Student: What are the two proteins, and how does the starting design sit?

The target, a LuxR family transcriptional regulator from Bacillota: MHIMLFDDHELFAKSLEISISNSVTKFETYTSPANILNILEKKLPDILLMDIHMGDFNGLDISQMILEKYPSLKIIFLSGYDLVEYHNKAIKMGAKGFISKNISINSLIGKIKLVADGAIIFPKYDSEIEPLTDREKEILQLTSEGLRQQEVADKLFISRRTVNNHIQTINEKFSVNSSIAATVRGIELGIVKLKHKK

The starting minibinder, 86 residues long: SQKEIIMANYKELVSLADKFVAGEEVDMQELKLAQAKGVFVDPELNQLIANWDHADSADSDEEIKNLQTFYMQKIADRVEELIKQQ

Backbone model:
């Protein structure tokens, strides 16, 4: 089995390479997708592992382009953040998996082998979360960006008490006890947009 | 490994927490995201993060600063304890 990994996290890539070496014929790592079309034109792997965020590159956009040219290529996305909207885009383009980097290396290898055998692996979601209003989404996004409650209040032209009341409602809807924990839930649901940084 | 990722997250949080407590300039988004990586890992840490977050609701800027400093020191102490348990 021949695997290509596109990921700019050298320690993760090295750990995966060492742990999977007895299970594969070839394991190649690339820290940038800039030449990916030239690489794939010369040779297609059995599995392509694609990190979502590699510096200024978006792995979802790149993989969509690749699958238009190579529709049978098995692409698995790797992510440190588990975003619903990314999963939906990955499914629609015909990717074969979406796997969190936060799981053990042995579990990751097991999932890669299942995809190689024809499995399709995507996370399951809890469908019973009460939706946020537009104002609640706005407040959650601003708090996730580091703004204090008074700064959010100033930006939205409402009182700090009103901001705090919305935060309490968000926390209740997400069954959490802090805006920091609510940020995690908002990332998982695709409501919070993180600034991408190398 | 998953253990290496958790340890790296703990070290990042301790570094930012120490700067915050010392009164050094800290990017608040970075500090909140570092806490977010630990919020569901340990129940005591989760409660300390919640207390730090709630401090922003205090009546005055001085009280907010005092409570945030107090709870961020507690967060740093707990994370160091968790590091030692590894």
């Amino acid at each position: 089995m021949h695997i290509m990994l596109f990921d700019d996290h050298e320690l993760f890539a090295k750990s995966l390479e060492i742990s999977i070496s007895n299970s594969v014929t070839k394991f190649e790592t690339y820290t940038s997708p800039a030449n990916i079309l030239n690489i794939l034109e010369k040779k297609l792997p059995d599995i392509l592992l694609m990190d979502i965020h590699m510096g200024d590159f978006n792995g979802l956009d790149i993989s969509q382009m690749i699958l238009e040219k190579y529709p049978s290529l098995k692409i698995i996305f790797l992510s440190g953040y588990d975003l619903v909207e990314y999963h939906n885009k990955a499914i629609k383009m015909g990717a074969k998996g979406f796997i969190s980097k936060n799981i053990s290396i042995n579990s990751l290898i097991g999932k890669i082998k299942l995809v190689a055998d024809g499995a399709i692996i995507f996370p399951k979601y809890d469908s019973e979360i009460e939706p946020l209003t537009d104002r609640e989404k706005e407040i959650l996004q601003l708090t996730s960006e580091g703004l204090r409650q008074q700064e959010v209040a100033d930006k939205l032209f409402i009182s700090r008490r009103t901001v705090n009341n919305h935060i309490q409602t968000i926390n209740e809807k997400f069954s959490v006890n802090s805006s920091i924990a609510a940020t995690v839930r908002g990332i998982e649901l695709g409501i919070v947009k993180l600034k991408h940084k190398k | 490994s998953q253990k290496e990722i958790i340890m790296a997250n703990y070290k990042e949080l301790v570094s930012l927490a120490d700067k915050f407590v010392a009164g050094e300039e800290v990017d608040m988004q970075e500090l909140k995201l570092a806490q977010a990586k630990g919020v569901f890992v340990d129940p005591e840490l989760n409660q300390l993060i919640a207390n730090w977050d709630h401090a922003d609701s205090a009546d005055s800027d001085e009280e907010i600063k005092n409570l945030q400093t107090f709870y961020m020191q507690k967060i740093a102490d707990r994370v160091e304890e968790l590091i030692k348990q590894q």

Tutor: It binds mainly through its second and third helices in the model. Binder V39, F40 and I49 lie against a nonpolar target patch including I180, A181 and V184, while binder D56 and D61 form salt bridges with target R148. Every structure and outcome here is computed, not measured. Each mutant is compared with the parent, the best design so far.

Student: Take Q29N with D56Q. Binder Q29 rests on target E145, and D56 pairs with R148 and hydrogen-bonds to Q149's backbone.

Tutor: The mutant is predicted to bind far worse, with no reliable pose. Losing the charge that pairs with R148 may matter, but the swaps can't be separated.

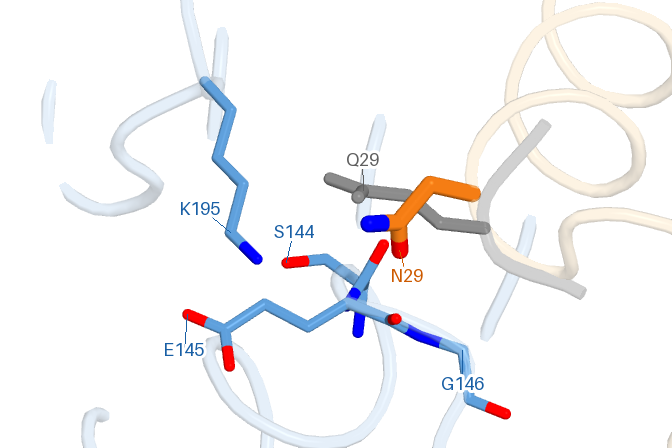
Q29N near target E145 and G146, with the old side chain gray, the new one orange and target residues blue. Each close-up shows one of several predicted models, with close polar atoms joined by dashes; a bond that most other predictions lack is treated as absent in the text.

Student: What about Q29D, V39R, I49P and A58W? The old residues meet target E145, A181, I180 and, through A58's backbone, R160.

Tutor: The predicted effect is strongly negative, and the binder's placement becomes uncertain. Suspects include an acid beside E145, a charge on the nonpolar patch and a proline inside helix 3.

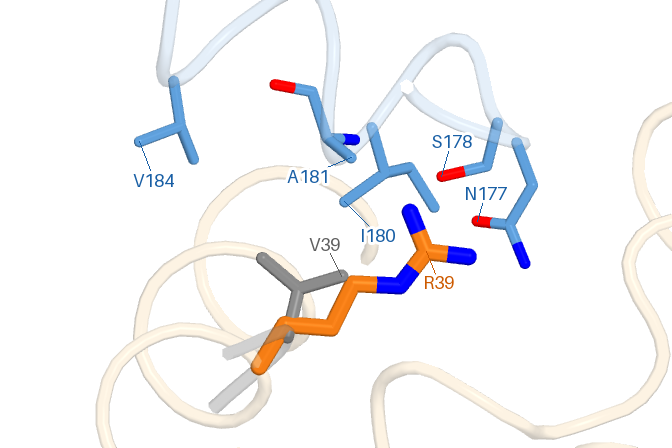
V39R beside target I180, A181 and V184.

Student: And Q29M alone, replacing that glutamine against E145?

Tutor: It scores far below the parent. Methionine reaches target S144, V192 and L194 as well as E145, but the binder shifts. Binder K32 trades its hydrogen bond to L147's backbone for one to S179. The added packing may not repay that rearrangement.

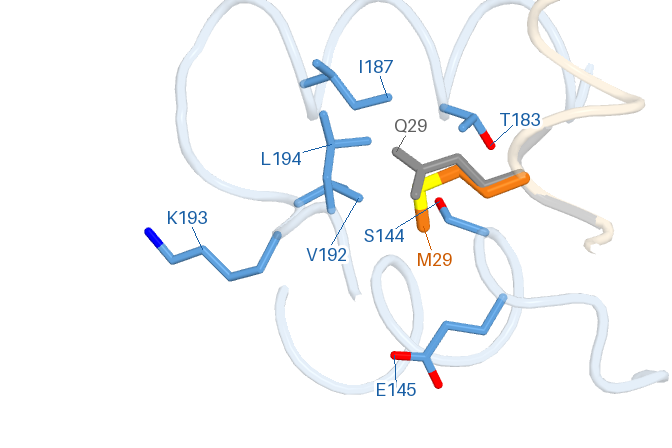
Q29M among target S144, E145, V192 and L194.

Student: D56P changes the helix 3 aspartate that contacts target R148, Q149 and R160.

Tutor: It is predicted to bind much worse, and no dependable complex emerges. Proline removes the charge and may distort the helix.

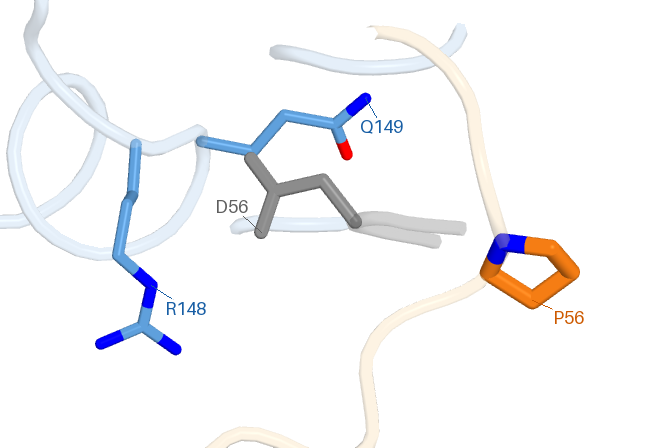
D56P next to target R148 and Q149.

Student: How about A50D with D53K? Binder A50 touches target N177, and D53 hydrogen-bonds to the side chain and backbone of S179.

Tutor: The pair scores well below the parent, without a trustworthy pose. Aspartate accepts hydrogen bonds from serine hydroxyls and backbone amides, which lysine's side chain cannot do. That could explain it, though A50D may contribute.

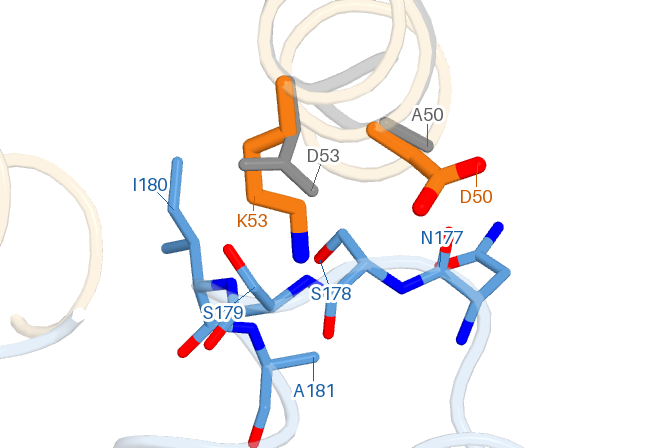
D53K and A50D near target N177, S178 and S179.

Student: Consider F40V, I49Q, D53K and S57W. Binder F40 covers target V176, A181, V184 and R185, I49 meets I180, D53 holds S179, and S57 hydrogen-bonds to Q149 and N164.

Tutor: The predicted effect is heavily negative, leaving the pose unresolved. Reduced nonpolar packing, a reversed charge and added bulk could each be responsible.

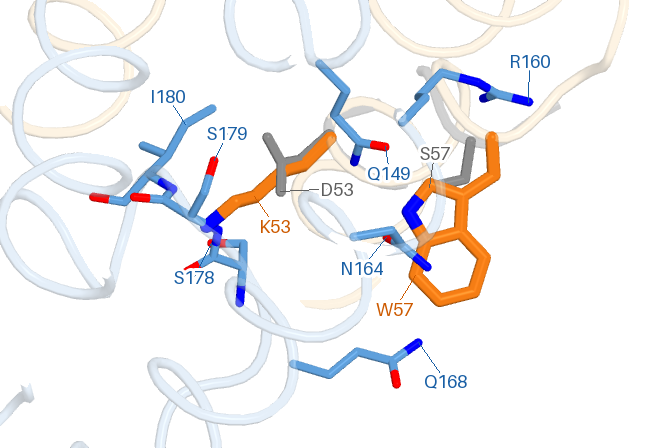
S57W and D53K with target Q149, R160, N164 and S179.

Student: What does K32R do? The binder's lysine lies on target G146 and hydrogen-bonds to the backbones of T143 and L147.

Tutor: It is predicted to bind far worse, with no convincing placement. The charge is unchanged, so shape probably matters: lysine's compact tip may fit among those backbone oxygens where arginine's broad one cannot.

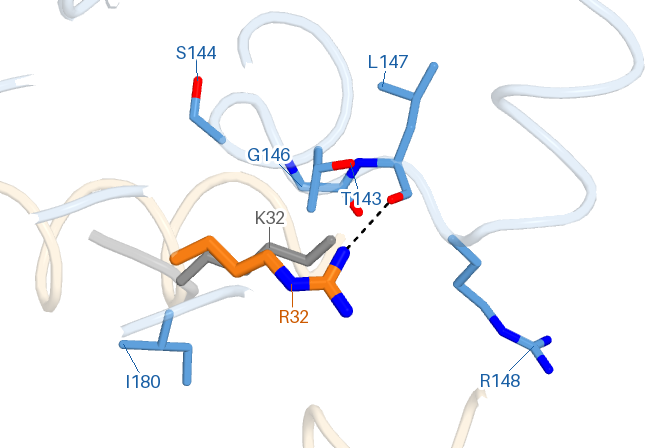
K32R beside target T143, G146 and L147.

Student: And I49F with D53K, at the residues facing target I180 and S179?

Tutor: This scores far lower and yields no reliable pose. Every mutant containing D53K so far fares badly, which implicates it without isolating it.

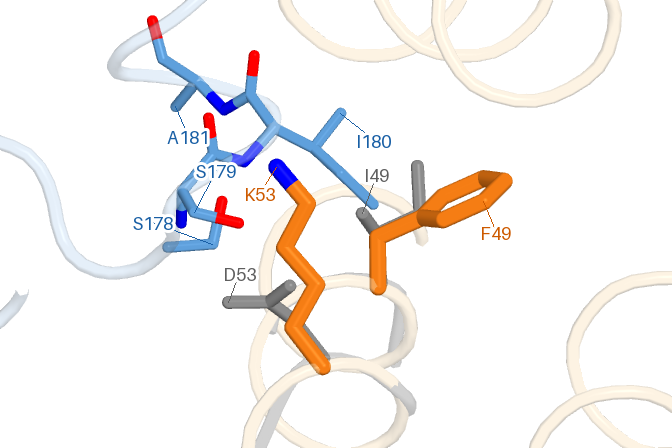
D53K and I49F near target S179, I180 and A181.

Student: V39M replaces the helix 2 valine against target A181.

Tutor: The predicted effect is large and negative, and the model finds no settled complex. Methionine is also nonpolar, so the space may simply be too tight for a longer side chain.

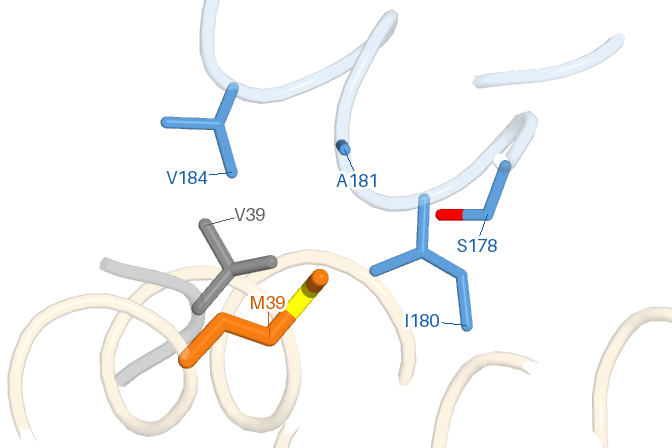
V39M facing target I180, A181 and V184.

Student: What about I6L with M28E? Binder I6, in helix 1, has no stable target contact, and M28 rests on G146.

Tutor: This mutant is predicted to bind better and becomes the parent. E28 keeps G146 and forms a salt bridge with target R148, despite the like charge of E151 nearby. The pose shifts, bringing binder V39 onto I180. The salt bridge is a plausible cause, but I6L could contribute indirectly.

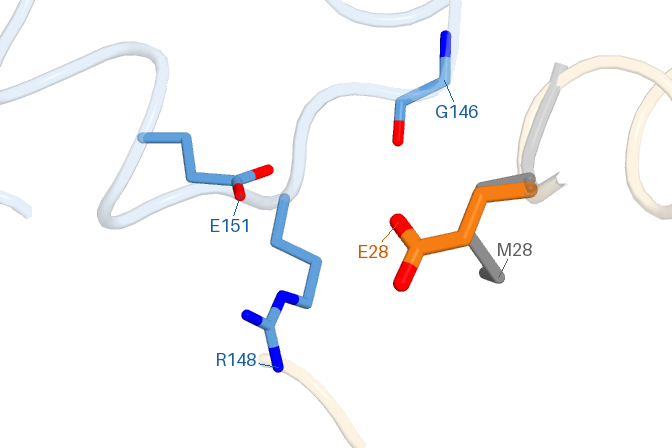
M28E with target G146, R148 and E151.

Student: S57A changes the binder serine that hydrogen-bonds to target Q149 and N164.

Tutor: It scores above the parent and is carried forward. Those bonds vanish, and A57's backbone bonds to target R160 while D56's no longer does. The contacts don't clearly explain the gain. Alanine's preference for helices might help.

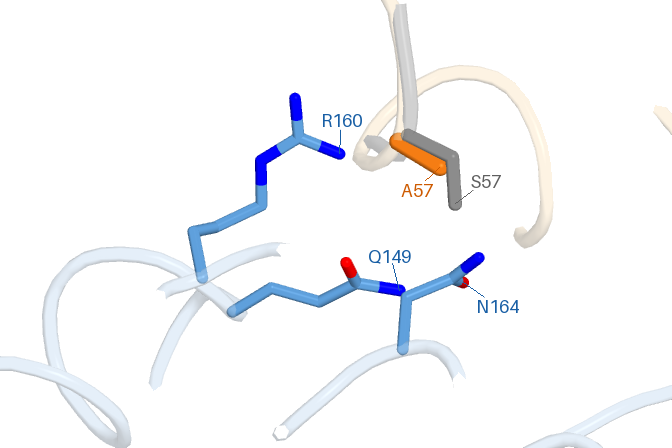
A57 replacing serine near target Q149, R160 and N164.

Student: And Y71H, in helix 4, where the tyrosine has no lasting target contact?

Tutor: The predicted effect is about neutral, so the parent stays. Histidine makes no steady contact either. Binder V39 loses touch with I180, at little apparent cost.

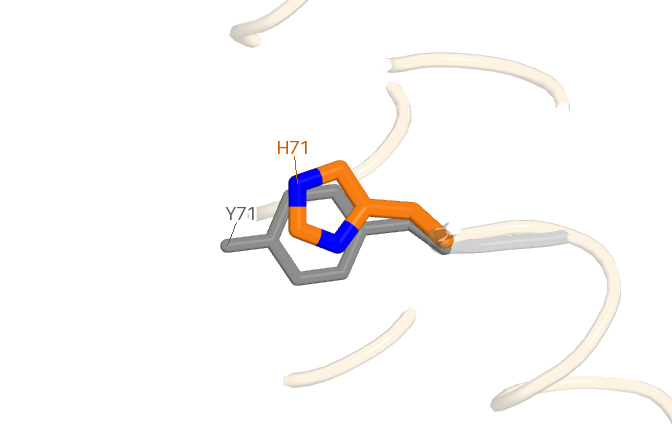
Y71H, with no target residue close enough to draw.

Student: How do S15A, D18E, K19R and Q35M fare? The first three sit in helix 1 without steady target contacts, and Q35 only grazes target I180 in this parent.

Tutor: Together they are predicted to bind better, and all are kept. M35 settles against I180, while binder D53 loses contact with that residue. The helix 1 positions still make no steady contacts. Methionine suits an isoleucine neighbor, making Q35M a likely contributor, though it is never tested alone.

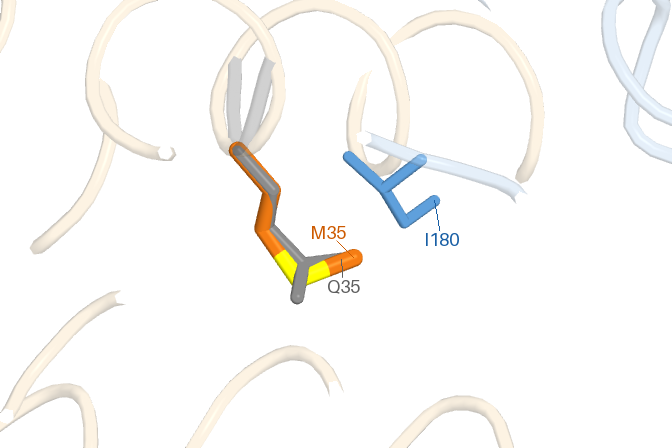
Q35M against target I180.

Student: Take E28Y, K32V, A36Y and P43W. In this parent, E28 rests on target G146, K32 bonds to the T143 and L147 backbones, A36 brushes I180 and V184, and P43 touches Y81.

Tutor: The mutant scores far below the parent. Y28 reaches R148, and Y36 spreads across target I180, T183, V184, I187 and L194. But V32 cannot make lysine's hydrogen bonds, and W43 loses Y81. Binder F40 also leaves V176 and R185, and N46 loses its hydrogen bond to N177. These losses probably outweigh the new packing.

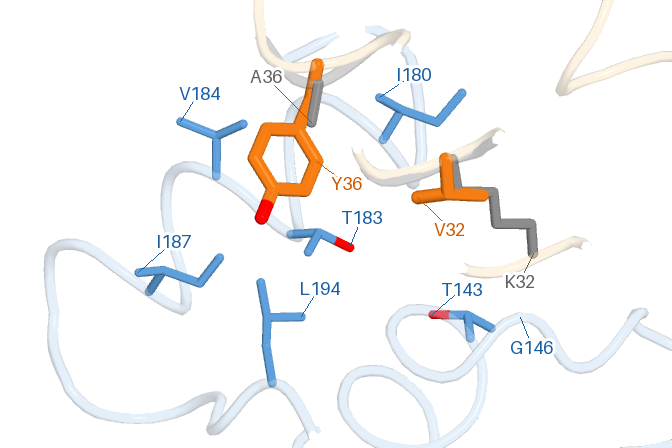
A36Y and K32V among target T143, G146, I180, V184 and I187.

Student: And Q29W with D56L, replacing the contacts with target E145 and with R148 and Q149?

Tutor: The predicted effect is sharply negative, with no credible pose. Tryptophan may crowd its site, and leucine cannot form a salt bridge.

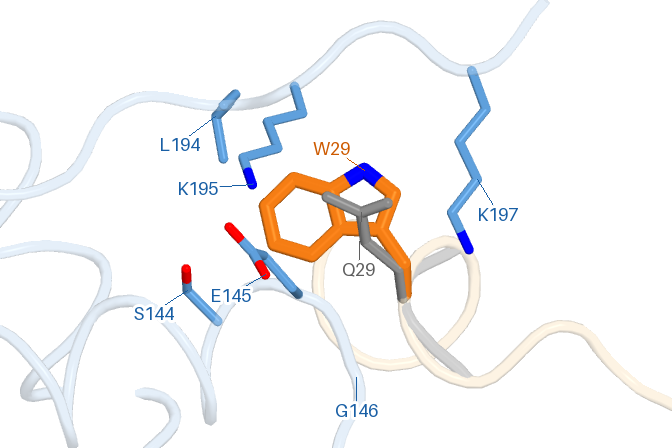
Q29W near target E145, L194 and K197.

Student: Which design is best overall?

Tutor: The one carrying I6L, S15A, D18E, K19R, M28E, Q35M and S57A. It is predicted to bind far better than the start, with a confidently modelled interface. Binder D27 pairs with target K197 here, but the salt bridge from E28 to R148 is absent, so that explanation stays tentative.

Its sequence: SQKEILMANYKELVALAERFVAGEEVDEQELKLAMAKGVFVDPELNQLIANWDHADAADSDEEIKNLQTFYMQKIADRVEELIKQQ

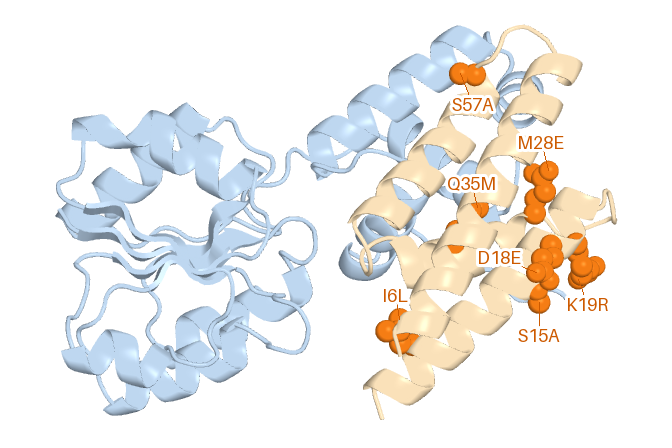
The final complex, with the target pale blue, the binder pale orange and the changed side chains as orange spheres.

Student: So what does this target want from a binder?

Tutor: The predictions favor nonpolar side chains over target I180, A181 and V184: binder M35, F40, I49 and a small valine at 39. Around them, they favor lysine at 32 for the T143 and L147 backbones, aspartate at 53 for S179, and acids at 56 and 61 for R148. Glutamine is preferred at 29, alanine beats serine at 57, and glutamate at 28 accompanies a gain.

On their own, methionine at 29 or 39, arginine at 32 and proline at 56 are strongly disfavored. Lysine at 53 looks risky too, as does extra packing that comes at the expense of existing hydrogen bonds to the target's backbone.